Nanobody variants against the guanine nucleotide exchange factor MSS4

The surface of the guanine nucleotide exchange factor MSS4 that this binder covered was built mostly from strands and neighbouring loops, with a mixture of nonpolar, polar and charged side chains. The binder was a nanobody, a single antibody domain with three variable loops, CDR1 to CDR3, on a supporting framework. All structures and binding outcomes described here were computational predictions, and none came from an experiment.

Target sequence: MEQDLVSADGKNSRAVLCQRCGCRVLSVGVATLAKRELLLPSMRKKSSLSESSSPDCELLAEHWLVHDMFTFENVGFTKDVGSIKYLVCADCEVGPIGWHSLEEKSNFYVALERVRHE

Starting nanobody: EVQLVESGGGLVQPGGSLTLSCAASGSLASLGIVAWYRQAPGKKRELVAGIWDPRLINYMDSVKGRFTISRDNAKNSVYLQMNSLRAEDTAVYYCAAARPGRIVADYWGQGTLVTVSS

Structure prediction before any mutation:
Amino acid sequence: MEQDLVSADGKNSRAVLCQRCGCRVLSVGVATLAKRELLLPSMRKKSSLSESSSPDCELLAEHWLVHDMFTFENVGFTKDVGSIKYLVCADCEVGPIGWHSLEEKSNFYVALERVRHE
Amino acid sequence: EVQLVESGGGLVQPGGSLTLSCAASGSLASLGIVAWYRQAPGKKRELVAGIWDPRLINYMDSVKGRFTISRDNAKNSVYLQMNSLRAEDTAVYYCAAARPGRIVADYWGQGTLVTVSS
Repeated sequence: MEQDLVSADGKNSRAVLCQRCGCRVLSVGVATLAKRELLLPSMRKKSSLSESSSPDCELLAEHWLVHDMFTFENVGFTKDVGSIKYLVCADCEVGPIGWHSLEEKSNFYVALERVRHE
Repeated sequence: EVQLVESGGGLVQPGGSLTLSCAASGSLASLGIVAWYRQAPGKKRELVAGIWDPRLINYMDSVKGRFTISRDNAKNSVYLQMNSLRAEDTAVYYCAAARPGRIVADYWGQGTLVTVSS
């Protein structure tokens, strides 16, 4: 049912925004849809950090892929978790919204289910 | 407020090397991304290289393998080592930095001219 999220050239047809604050994450036409199963921690408020030893995770299959971190607006990166940096909204404390492996230096993923499209 | 001051530009022959430096007023560690941009006469300003931390670095394709960006938070400085310079590298080079949690640059230096000419 997300048929109007991808343009004919395979790029995002709508801007990608933070679900909580609405800040722009990606402009129209800068990312491609990648179908890849990536394991991300569940989105949480900071108050639930006390359970970090057994965090809930979600397997997410659809991501906006970019190859250049300068393509993002209003995005930050977490500290490394092994070889992974998670992406967060720079203005919100609720995350993560994305995934980056330090072993795949050209690939940055933002999960479709964790953002809005306008 | 952060002020950025570039130095190290000059005239160099093709194949030569230069090191550009960018000194920041205030704490460089409190900034998000730091980057070098360049602008040749009559052309749009373009990103050359950017650094979030030592393991998260981007280069434009035409400078990969020739340029190295580094960030020294203890010295409050960012450097661009430019090797194997070509005539097309001639431009004014600008140091830029983003506020915490942002990738889009908020602060810009005055620029330093690099001329690659025989």

Residues were numbered sequentially along each chain, without an antibody numbering scheme. Each design was made from, and compared with, the working design, meaning the best one up to that point.

1. When L56I was introduced, the predicted complex with the target was weaker. This replacement in CDR2 moved the branch of a nonpolar side chain closer to the backbone. Neither the starting nanobody nor the variant could be placed reliably on MSS4, so no contact could explain the difference. The start remained the working design.

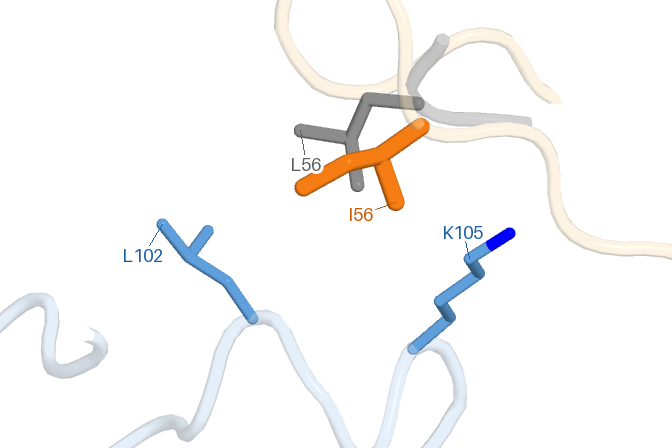
L56I near target Leu102 and Lys105, with the old binder laid onto the new pose, the old side chain in gray, the new one in orange and target residues in blue. In every panel, a dashed line is a polar contact in that particular model; the discussion ignores those that don't recur across predictions.

2. Here R102S+I103L, both in CDR3, raised predicted binding. The nanobody now took up a well-defined position. Its Leu103 lay against target Phe72, Val75 and Phe77 and formed a backbone-to-backbone hydrogen bond with Val75, while its Ser102 only grazed target Val75, Gly76 and Phe77. Leucine plausibly suited this hydrophobic patch, but the removal of a long, charged arginine may also have mattered, so neither replacement could take the credit alone. Both were carried forward.

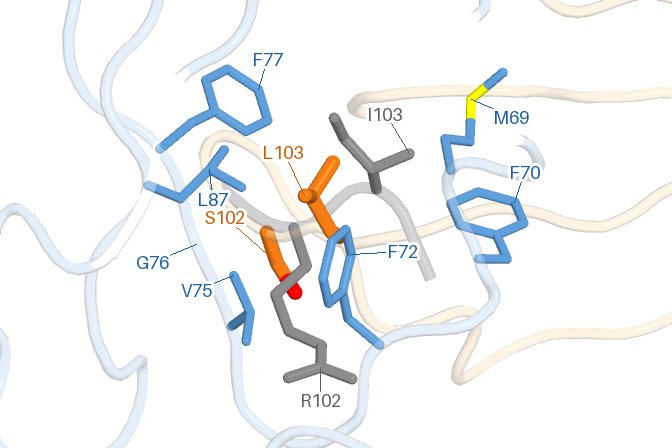
R102S+I103L near target Phe72, Val75, Gly76 and Phe77, with the old binder laid onto the new pose.

3. For the S102I variant, expected binding was on par with the working design's. Isoleucine brushed target Val75, Gly76 and Phe77, as serine had, and just reached Ala90. The added hydrocarbon apparently found little to bury itself against, and the binder kept Ser102.

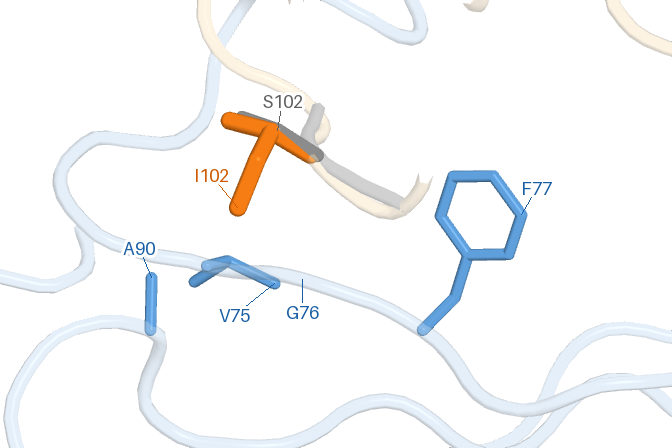
S102I beside target Val75, Gly76, Phe77 and Ala90.

4. When L56D was introduced in CDR2, the modelled complex was tighter. Leucine had rested against target Leu102 and Lys105, whereas aspartate kept only the contact with Leu102, so packing did not explain the gain. With target Lys85 and Lys105 in the neighbourhood, a negative charge may have suited this spot better than either leucine or isoleucine. Asp56 joined the working design.

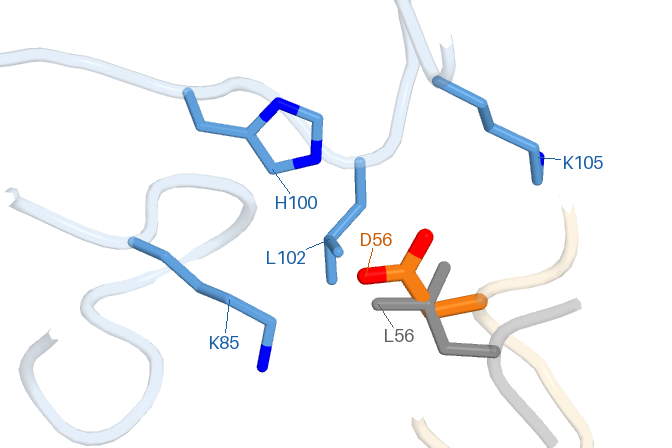
L56D among target Lys85, His100, Leu102 and Lys105.

5. Here I33P, in CDR1, improved computed binding. Proline met the same target residues as isoleucine had: Met69, Phe70 and Phe77. Nearby, target Met69 gained a contact with binder Leu103 and lost one with binder Leu47. Proline offers a compact nonpolar ring and restricts the backbone, either of which might have helped the loop settle onto this patch. The replacement was kept.

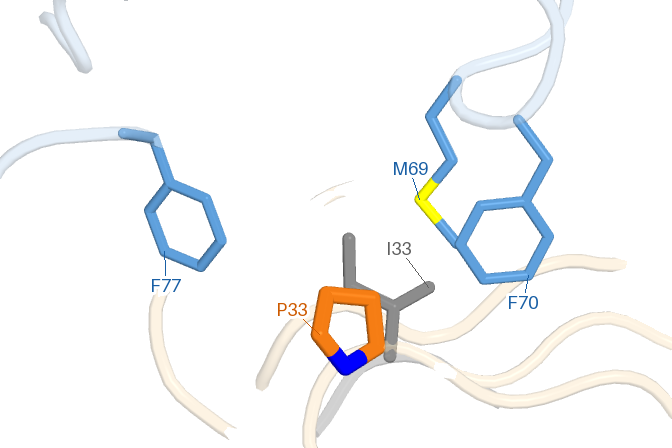
I33P against target Met69, Phe70 and Phe77.

6. For the L103V variant, predicted binding was far weaker than the working design's. Valine preserved the backbone hydrogen bond to target Val75 and the packing against Phe72, Val75 and Phe77, but no longer reached Met69. Binder Trp52 also lost its contact with target His100, although binder Ser102 gained a hydrogen bond to the Val75 backbone. The patch seemed to need the longer reach of leucine, which stayed.

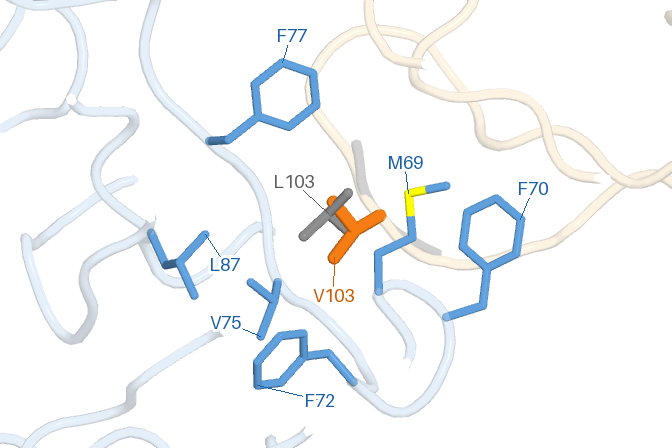
L103V with target Met69, Phe72, Val75 and Phe77.

7. When A97I was introduced near the base of CDR3, the predicted complex was much weaker. Alanine and isoleucine alike made only glancing contact with target Phe70. Elsewhere, binder Trp52 gained packing against target Leu87, and binder Arg55 a backbone hydrogen bond to target Lys105. These contacts did not account for the loss; the larger side chain may have crowded the nanobody's own structure. Ala97 was retained.

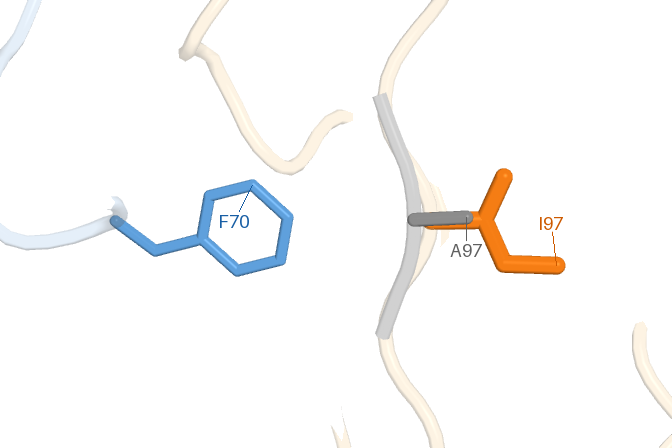
A97I near target Phe70.

8. Here P33F sharply lowered modelled binding. Phenylalanine still lay against target Met69 and Phe70 but lost proline's contact with Phe77. Binder Asp56 traded a hydrogen bond to target His100, present in the working design, for a salt bridge with Lys105, and binder Val104 came against target Glu73. Such scattered changes suggested that the bulky ring had shifted how the nanobody sat. The working design kept Pro33.

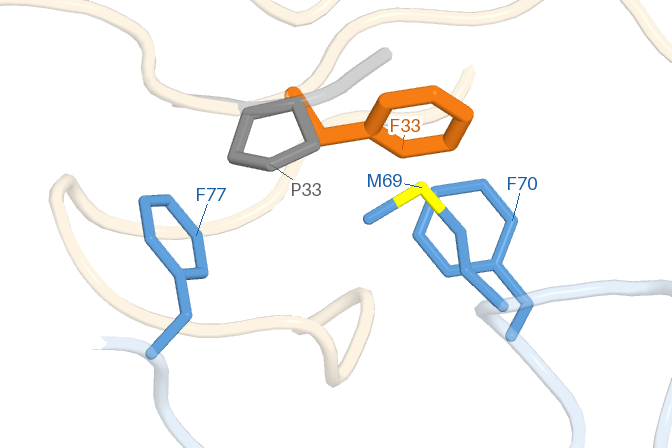
P33F beside target Met69, Phe70 and Phe77.

9. For the V34L variant, binding was expected to be weaker than the working design's. Both side chains at this CDR1 position only skimmed target Met69 and Phe70, but binder Leu103 lost its packing against Met69. The effect was probably indirect, with the longer side chain disturbing neighbours that did face the target. Val34 stayed.

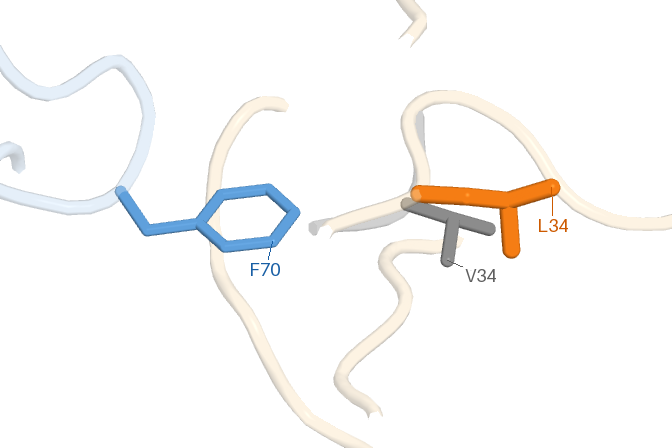
V34L near target Phe70.

10. When S102W was introduced, the computed complex was about as tight as before. Tryptophan settled against target Ala90, in place of serine's faint contacts with Val75, Gly76 and Phe77. Serine, isoleucine and tryptophan had now fared alike despite their different sizes, which suggested that this CDR3 position had room to spare and contributed little. Serine was retained.

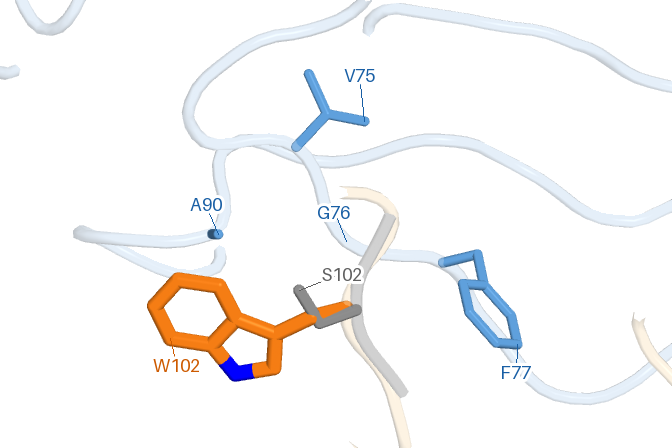
S102W with target Val75, Gly76, Phe77 and Ala90.

11. Here P33V+L103Y greatly reduced predicted binding. Binder Val33 held on to target Phe70 but lost Met69 and Phe77. Binder Tyr103 kept the backbone hydrogen bond to target Val75, gave up packing against that residue, and extended to Leu87 and Phe108. In CDR2, Trp52 and Asp56 lost their contacts with target His100, and Asp53 lost its salt bridge to target Lys85. New contacts elsewhere with target Met69, Lys105 and Ser106 evidently did not compensate. The loss could not be assigned to either replacement alone, and neither was kept.

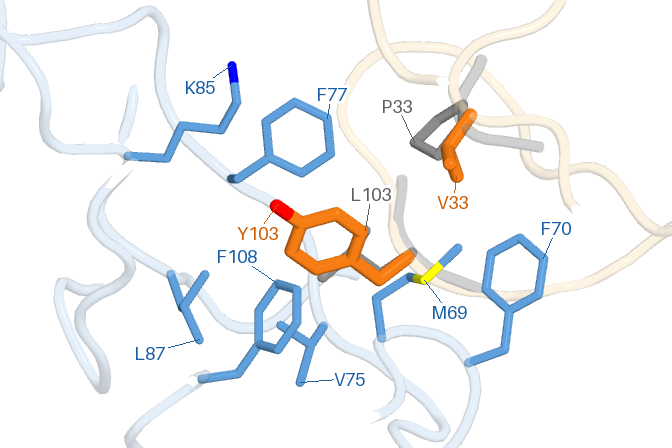
P33V+L103Y among target Met69, Phe70, Val75, Phe77, Leu87 and Phe108.

12. For the A97F variant, expected binding fell far below the working design's. Phenylalanine, like alanine, scarcely met target Phe70, and binder Arg55 gained a backbone hydrogen bond to target Lys105, so the contacts again left the loss unexplained. Together with A97I, the result suggested that there was little room here for either a branched or an aromatic side chain. Alanine remained.

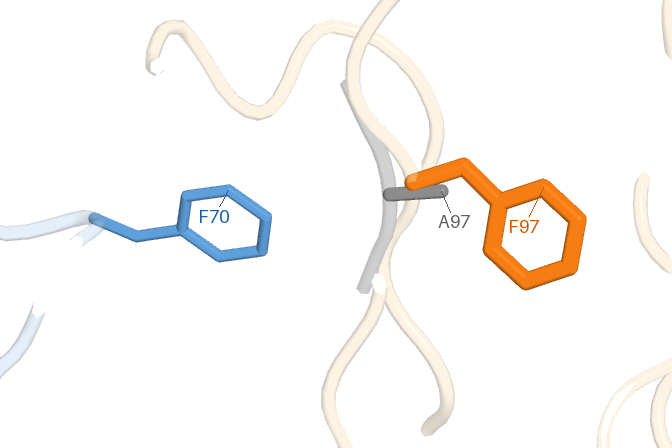
A97F near target Phe70.

13. When W52I was introduced in CDR2, the predicted complex was much tighter. Isoleucine kept tryptophan's contacts with target Met69, Phe77, Lys85 and Phe108 and gave up the one with His100, while binder Asn58 gained packing against target Ser106. A smaller hydrophobic side chain may have let the loop sit more comfortably on this largely nonpolar surface, with fit counting for more than size. Ile52 entered the working design.

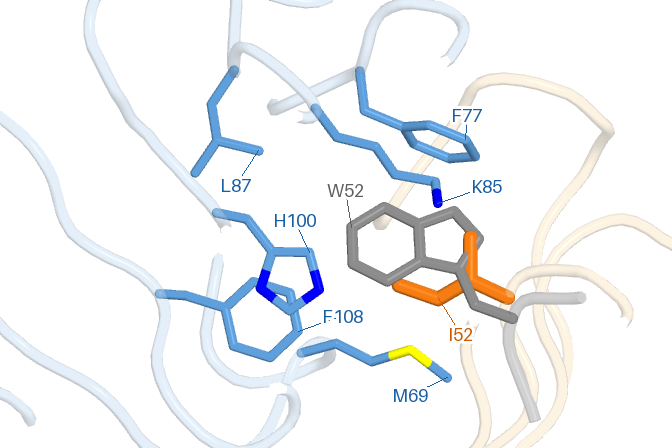
W52I among target Met69, Phe77, Lys85, His100 and Phe108.

14. Here G101F, in CDR3, kept modelled binding steady. The hydrogen bond between this residue's backbone and that of target Phe77 survived, and the new ring lay against target Phe77, Thr78 and Lys79. The extra contact brought no clear benefit, perhaps because giving up glycine's backbone freedom carried a cost. Gly101 was retained.

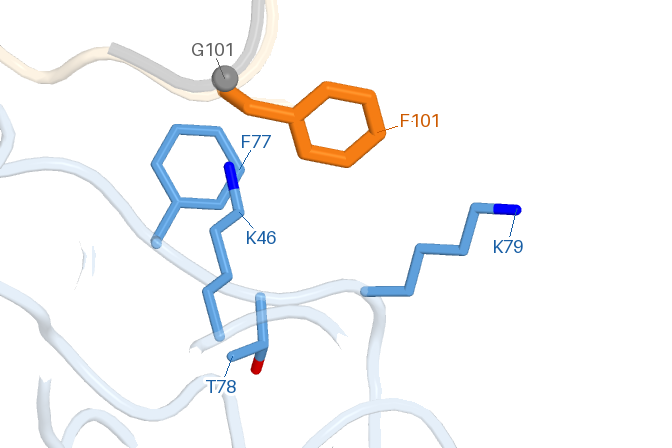
G101F beside target Lys46, Phe77, Thr78 and Lys79.

15. For the R55Y variant, predicted binding roughly matched the working design's. This CDR2 position lost its salt bridge with target Asp80 and gained a backbone hydrogen bond to target Lys105, while binder Pro33 and Leu103 both lost their packing against target Met69. The changes may have offset one another, or the salt bridge may have been worth little, as is common for those exposed to water. Arg55 stayed.

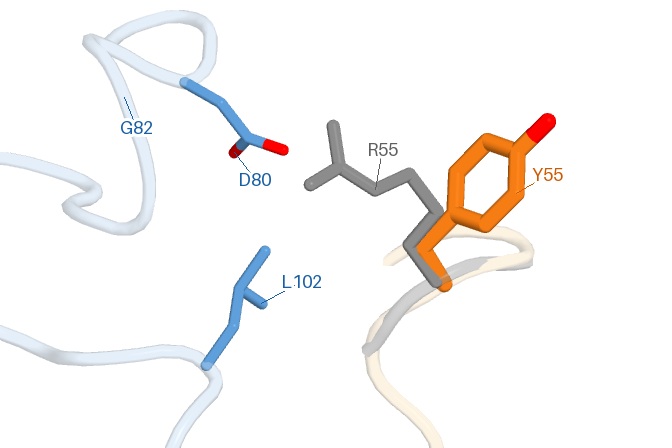
R55Y near target Asp80, Gly82 and Leu102.

16. When D53Y+R55Y was introduced, the computed complex was weaker. Binder Asp53 had formed a salt bridge with target Lys85, despite lying near the like charge of target Asp80, and binder Arg55 had paired with Asp80. The tyrosines made only faint contacts, Tyr53 with target Phe77 and Lys85, and Tyr55 with target Lys105. Because R55Y alone had changed little, the loss pointed to D53Y, either by itself or through the removal of both salt bridges at once. The pair was not carried forward.

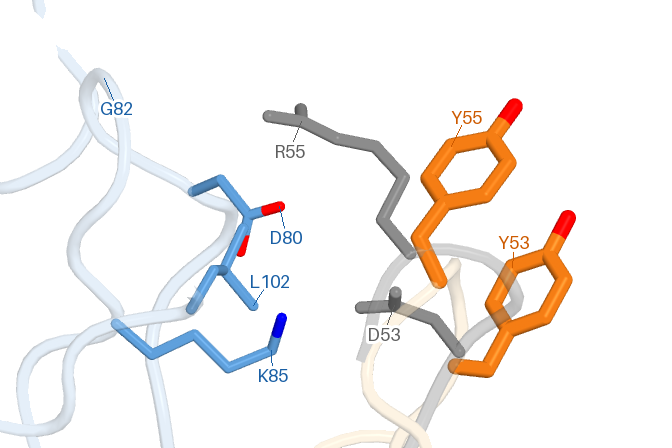
D53Y+R55Y with target Asp80, Gly82, Lys85 and Leu102.

17. Here N58G left predicted binding about the same. Asparagine at this CDR2 position had rested against target Lys105 and Ser106, whereas glycine made no lasting contact. That packing therefore seemed dispensable, which also made it an unlikely explanation for the gain from W52I. The working design kept Asn58.

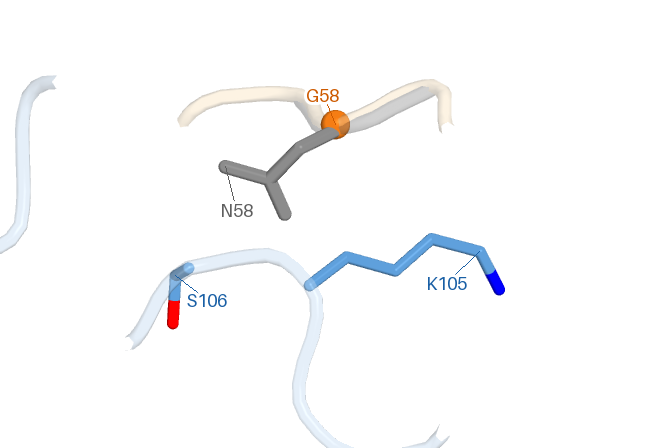
N58G beside target Lys105 and Ser106.

The best design overall was design 13, which carried I33P+W52I+L56D+R102S+I103L. It was predicted to bind far more strongly than the starting nanobody, and its interface was modelled with confidence.

Final nanobody: EVQLVESGGGLVQPGGSLTLSCAASGSLASLGPVAWYRQAPGKKRELVAGIIDPRDINYMDSVKGRFTISRDNAKNSVYLQMNSLRAEDTAVYYCAAARPGSLVADYWGQGTLVTVSS

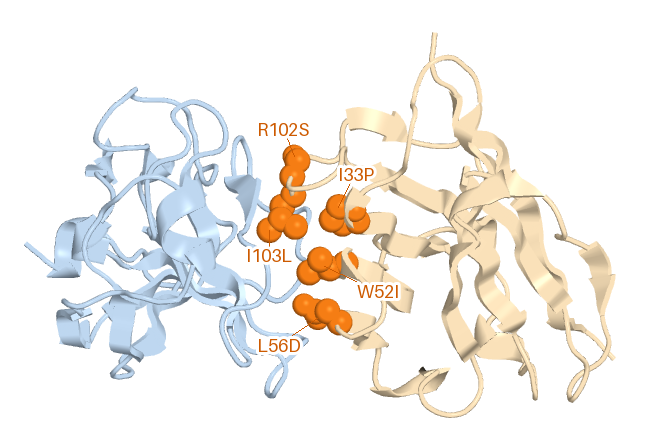
The whole final complex, with MSS4 in pale blue, the nanobody in pale orange and the side chains that differ from the start as orange spheres.

Above all, the predictions favored nonpolar side chains of moderate size over the target's hydrophobic patch of Met69, Phe70, Phe72 and Phe77. Binder Pro33, Ile52 and Leu103 converged there from the three loops. Binder Ala35, Ala96, Ala98 and Ala105 gathered around target Phe70, as did framework Tyr37, which also hydrogen-bonded to target Asp68. Alongside, the backbones of binder Gly101 and Leu103 paired with the target strand at Phe77 and Val75.

Near target Lys85, the predictions favored acidic side chains. In the final design, binder Asp53 and Asp56 both formed salt bridges with that lysine, and Asp56 also hydrogen-bonded to target His100. Binder positions 55, 58, 101 and 102 tolerated the single replacements tried, without gaining from them.

The changes to avoid in the binder, according to the predictions, were added bulk at Val34 or Ala97, a large aromatic ring at position 33 or 52, shortening Leu103 to valine, and the pairs P33V+L103Y and D53Y+R55Y. In these models, MSS4 rewarded a close hydrophobic fit with complementary charge beside it more than it rewarded larger side chains.